# Substitutions in a minibinder against a pentapeptide repeat protein

The target is a pentapeptide repeat-containing protein from the Terrabacteria group.

Target sequence: MTAEELLQRYAAGERDFSGVNLRGAKLQDAELRGINLNGADLSGADLSGADLSGYGYAQRIEPAYSDLSDANLRNANLSWANLEFVDFNRSDLSGADLSFANCEGTYFNDSILIGADFTNVKGGYSLDGADTGFDMES

Starting binder sequence: MSIIEKLKEILSDPSLSDKEKKNKFFEEVKNYIKENVDDVSEEDFEEMIDLALSYKKSYLVVLVNVAYDLLDLMPDNEKIQEFASLIDKSA

Every structure here is predicted, and every binding outcome is computed from those structures rather than measured.

Step 1. The substitution K57M, in the binder's helix 4, ranks lower than the starting design. K57 only grazes the target's E31 and D51, yet with methionine the binder cannot be placed reliably. A positive charge near these acidic residues may help even without close contact.

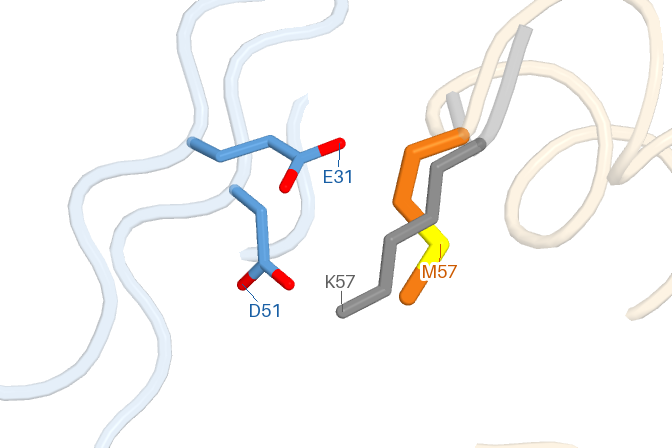
K57M, laid onto the earlier design's pose near target E31 and D51, with the old side chain gray, the new one orange and target residues blue. Dashes in these pictures mark polar contacts in a single prediction; the text follows the consensus of the predictions, so the two can differ.

Step 2. With S58G, predicted binding is weaker. The binder's S58 hydrogen-bonds to target D29 and rests against D29 and G49, while the glycine variant has no dependable pose. Glycine removes the hydroxyl and tends to loosen helices, and either effect could matter in helix 4.

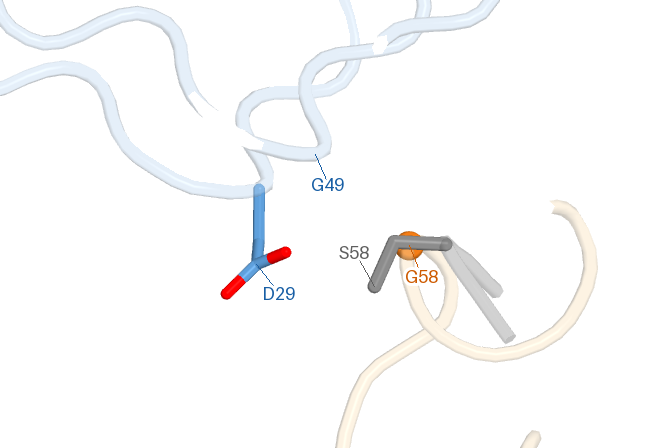
S58G beside target D29 and G49.

Step 3. K22I and K57T together score below the starting design. In helix 2, the binder's K22 forms a salt bridge with target D29 and lies against target W80. Isoleucine cannot make that bridge, and threonine removes another positive charge near acidic residues. The variant's placement is uncertain, and the two effects cannot be separated.

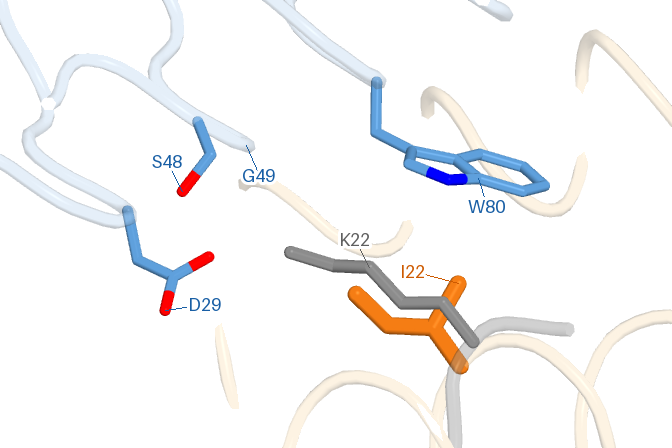
K22I with target D29, S48, G49 and W80.

Step 4. Computed binding goes down with V64S and D69V, both in helix 4. The binder's V64 only brushes target N102, but its D69 forms a salt bridge with target K122. Losing that charge pair is a plausible cause, though the variant has no clear pose and the serine may contribute too.

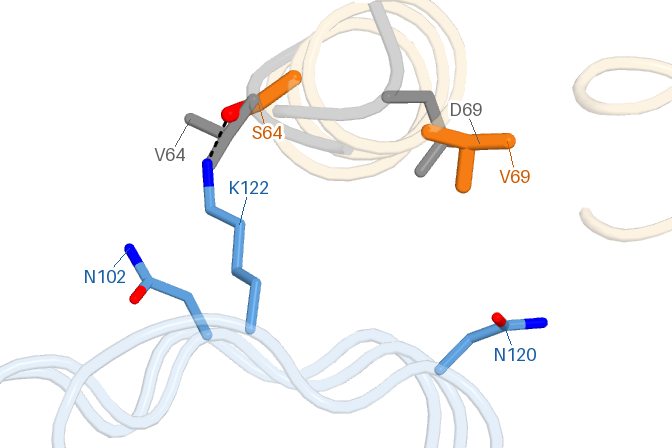
D69V and V64S near target N102, N120 and K122.

Step 5. The pair K57R and N65Q is predicted to be deleterious. The binder's N65 fits against target W80, F100 and K122 and hydrogen-bonds to the F100 backbone. Both substitutions are conservative, yet no reliable complex emerges. Glutamine may carry its amide too far for that bond, or the bulkier arginine may fit poorly.

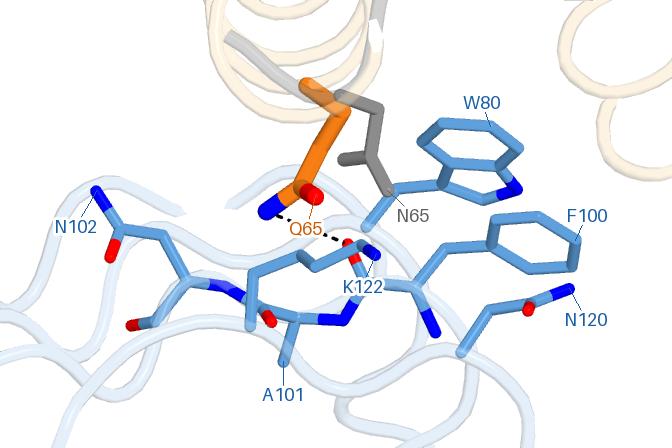
N65Q among target W80, F100, N102 and K122.

Step 6. A variant with K22H and Y68N ranks lower. Histidine is shorter than lysine and mostly uncharged, making it a poor replacement in the salt bridge to target D29. Asparagine lacks the broad ring that the binder's Y68 lays against target K122. Either loss could explain why the variant finds no settled position.

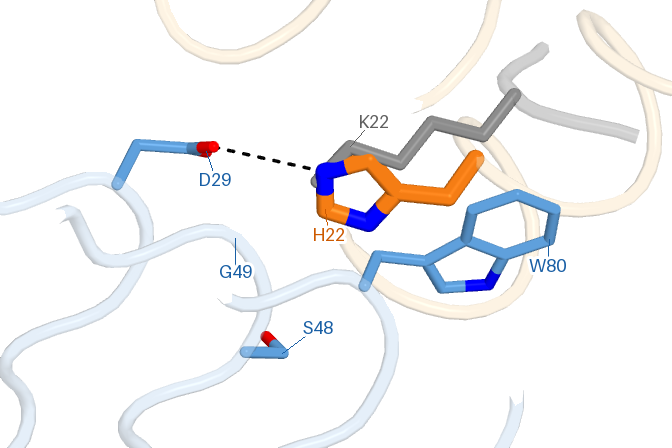
K22H near target D29, S48, G49 and W80.

Step 7. V61N scores above the starting design and is carried forward. In helix 4, valine makes only packing contacts with target W80, A81 and N82. Asparagine stays against N82 and hydrogen-bonds to the backbone of W80 and A81. This target loop seems to offer free backbone groups that a small amide can satisfy and a hydrocarbon cannot.

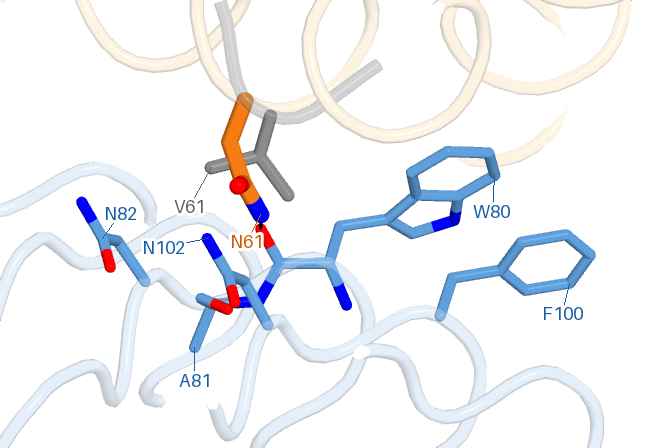
V61N with target W80, A81 and N82.

Step 8. Adding F26W and N65H makes predicted binding weaker than in the best design so far. Tryptophan touches target W80 and F100, as phenylalanine does. Histidine keeps the contacts of N65, reaches target A101 and N102, and adds a hydrogen bond to the A101 backbone. Elsewhere, binder K19 and D72 gain salt bridges to target D97 and K122 respectively, and binder N23 hydrogen-bonds to W80, while binder N61 loses touch with target N82. The contacts look richer and do not explain the result.

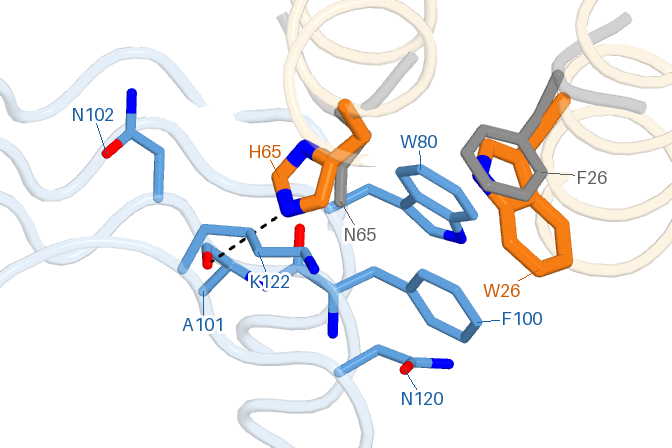
N65H and F26W among target W80, F100, A101, N102 and K122.

Step 9. With K19E and K22R in helix 2, computed binding goes up sharply, and both are kept. K19 has no steady target contact, whereas glutamate hydrogen-bonds to target W80. Arginine preserves the salt bridge to target D29 and the contact with W80, and also reaches target S48. Its broad, flat charged group may suit a site with an acid beside an aromatic ring, but the gain belongs to the pair.

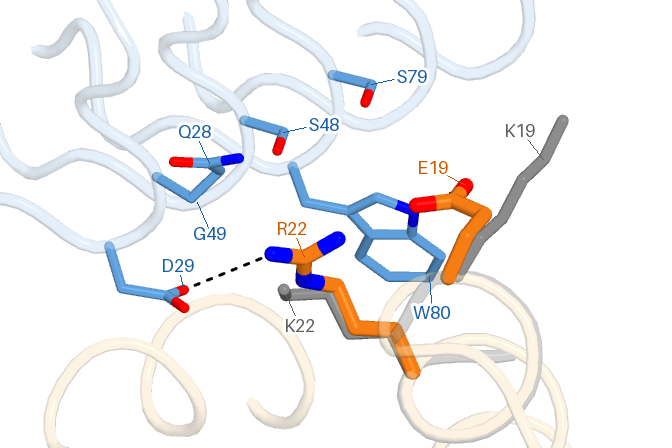
K22R and K19E with target D29, S48 and W80.

Step 10. E19K and N61V, which restore two starting residues, rank far lower than the best design so far. They remove the glutamate that bonds to target W80 and the amide that bonds to the W80 and A81 backbone, and the pose becomes uncertain. Only K22R now differs from the start, so arginine alone does not sustain the earlier gains.

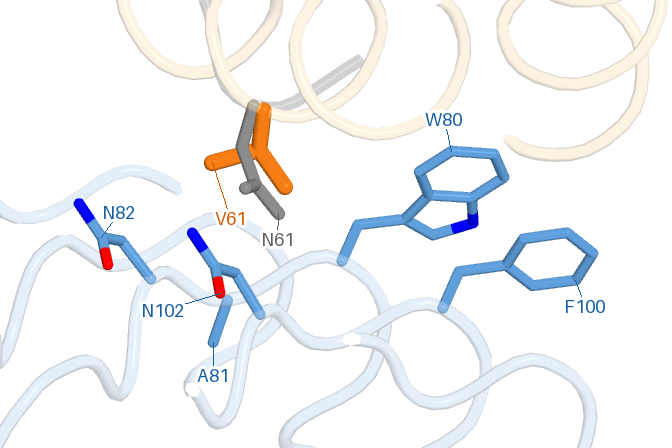
N61V beside target W80, A81 and N82.

Step 11. At the same positions, E19Y and N61H make predicted binding much weaker. Both new side chains can form hydrogen bonds, but the variant has no trustworthy placement. Their bulky rings may be unable to reproduce the geometry of the bonds to target W80 and A81, though which substitution costs more is unknown.

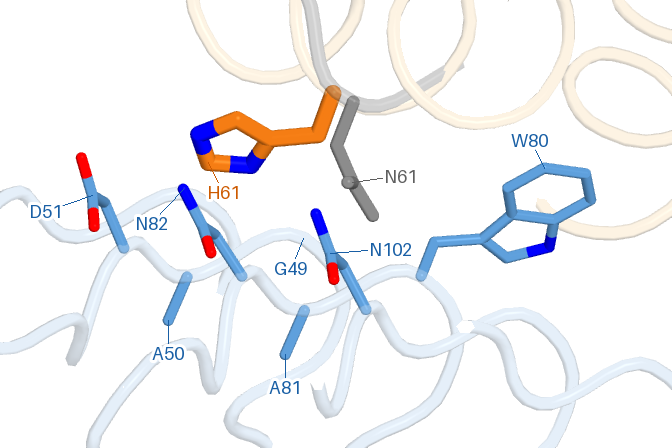
N61H near target D51, W80, A81 and N82.

Step 12. R22F with K56I is predicted to be strongly deleterious. Both R22 and the binder's loop residue K56 form salt bridges with target D29. Hydrophobic replacements would leave that carboxylate without these positive partners, a likely reason why no convincing complex is found.

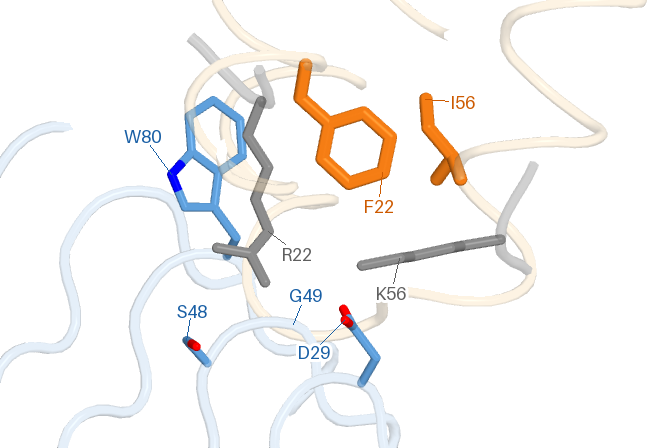
R22F and K56I, laid onto the earlier design's pose, with target D29, S48, G49 and W80.

Step 13. The combination of E19S and K56L scores far below the best design so far. Serine is probably too short to copy the hydrogen bond from binder E19 to target W80, and leucine cannot form a salt bridge with target D29. The binder's position is unresolved, and this step alone cannot divide the loss between them.

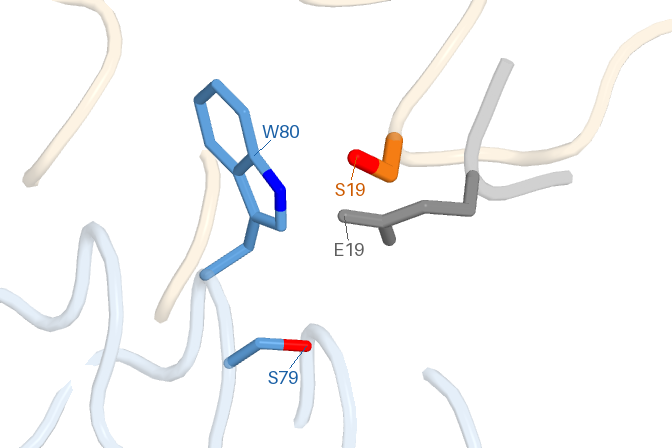
E19S, laid onto the earlier design's pose, beside target S79 and W80.

Step 14. N23L and F26Y rank higher, and both join the best design so far. In helix 2, N23 only skims target W80 and F100, while leucine sits against both. Tyrosine keeps the contacts that phenylalanine makes with the same residues. Better nonpolar cover for these aromatic rings is a reasonable explanation, although neither substitution is tested alone.

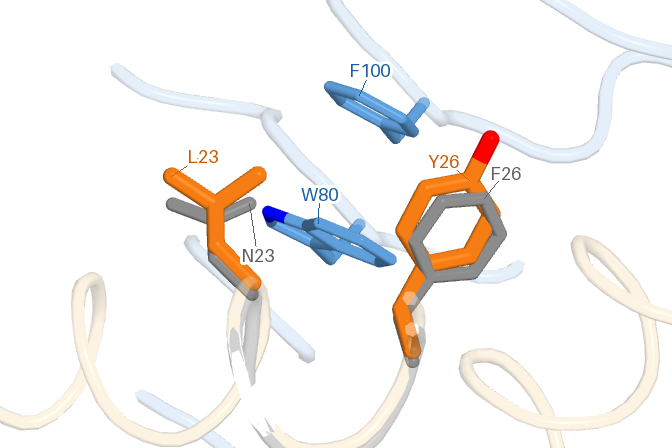
F26Y and N23L with target W80 and F100.

Step 15. K56L on its own sends computed binding down steeply. Lysine forms a salt bridge with target D29, whereas leucine hardly reaches it. This step isolates the position and suggests that D29 needs the loop's positive charge even when the binder still carries R22.

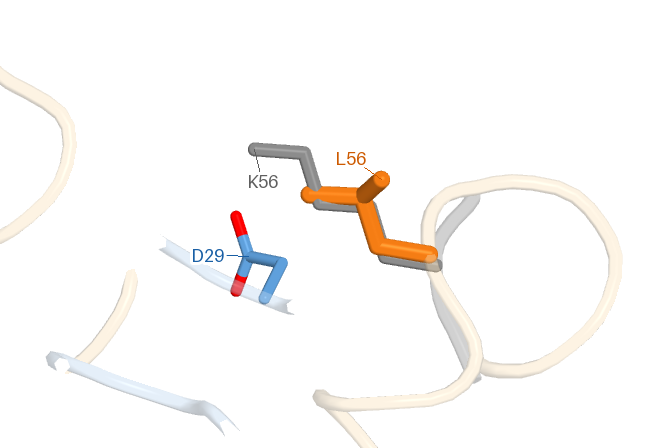
K56L beside target D29.

Step 16. R22M scores below the best design so far. Methionine still lies against target W80, but the salt bridge to target D29 and the contact with target S48 are gone. A long nonpolar side chain apparently does only part of arginine's job.

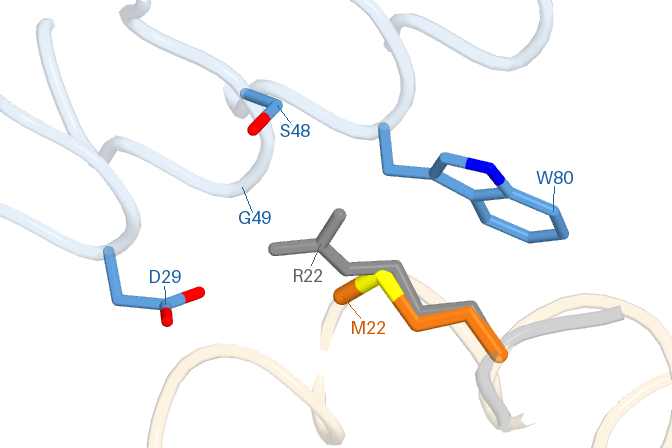
R22M with target D29, S48, G49 and W80.

Step 17. Predicted binding is weaker with L23F and V64K. Phenylalanine meets target W80 and F100 as leucine does, and lysine, like valine, only brushes target N102. Elsewhere, binder N65 loses contact with target K122, and binder Y68 with target G123. The larger side chains may nudge helix 4 away from that loop, but either could be responsible.

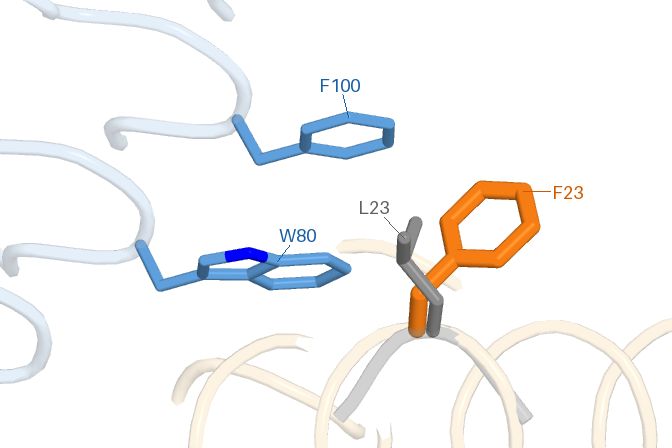
L23F next to target W80 and F100.

Step 18. K56L with Y68M ranks far lower. Leucine again removes a salt bridge to target D29, methionine replaces a ring that rests on target K122 and G123, and the variant cannot be placed with confidence. Since K56L alone is already very costly, this says little about methionine at position 68.

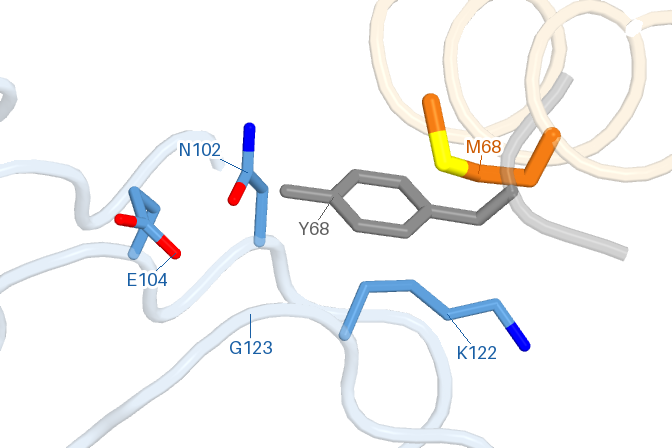
Y68M, laid onto the earlier design's pose, near target N102, E104, K122 and G123.

The best design overall comes from step 14 and carries K19E, K22R, N23L, F26Y and V61N. It ranks far higher than the start, and its interface is predicted with confidence.

Final binder sequence: MSIIEKLKEILSDPSLSDEEKRLKFYEEVKNYIKENVDDVSEEDFEEMIDLALSYKKSYLNVLVNVAYDLLDLMPDNEKIQEFASLIDKSA

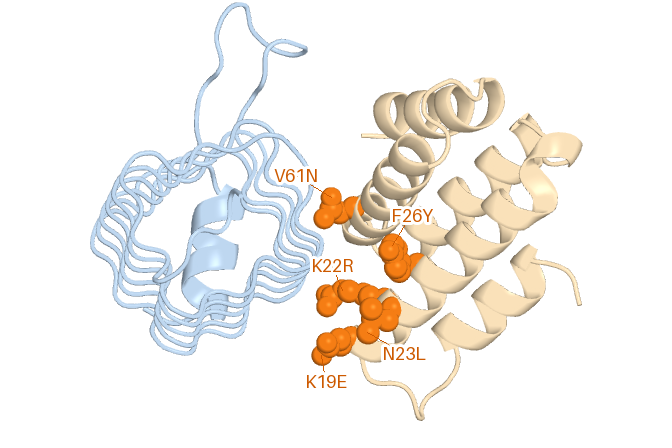
The whole final complex, with the target pale blue, the binder pale orange and the side chains that differ from the start as orange spheres.

The predictions favor a binder that surrounds target D29 with positive charge and hydrogen bonds, using arginine at position 22, lysine at 56 and serine at 58. Over target W80 and F100, they favor nonpolar and aromatic surfaces from binder L23 and Y26, with V62 also against W80. Small amides suit the neighboring target backbone, which binder N61 engages at W80 and A81, and binder N65 at F100. Target K122 is met by the ring of binder Y68 and the negative charge of binder D69. Glutamate at binder position 19 is worth retaining, with less certainty: it never changes alone, and its hydrogen bond to W80 is not among the final design's contacts.

The predictions disfavor hydrophobic replacements for the charged partners of D29, above all at position 56, as well as methionine at 57 and glycine at 58. Larger side chains in place of L23, Y26, N61, V64 or N65 deserve caution, though that evidence comes only from paired substitutions. Extra contacts do not by themselves mean stronger predicted binding.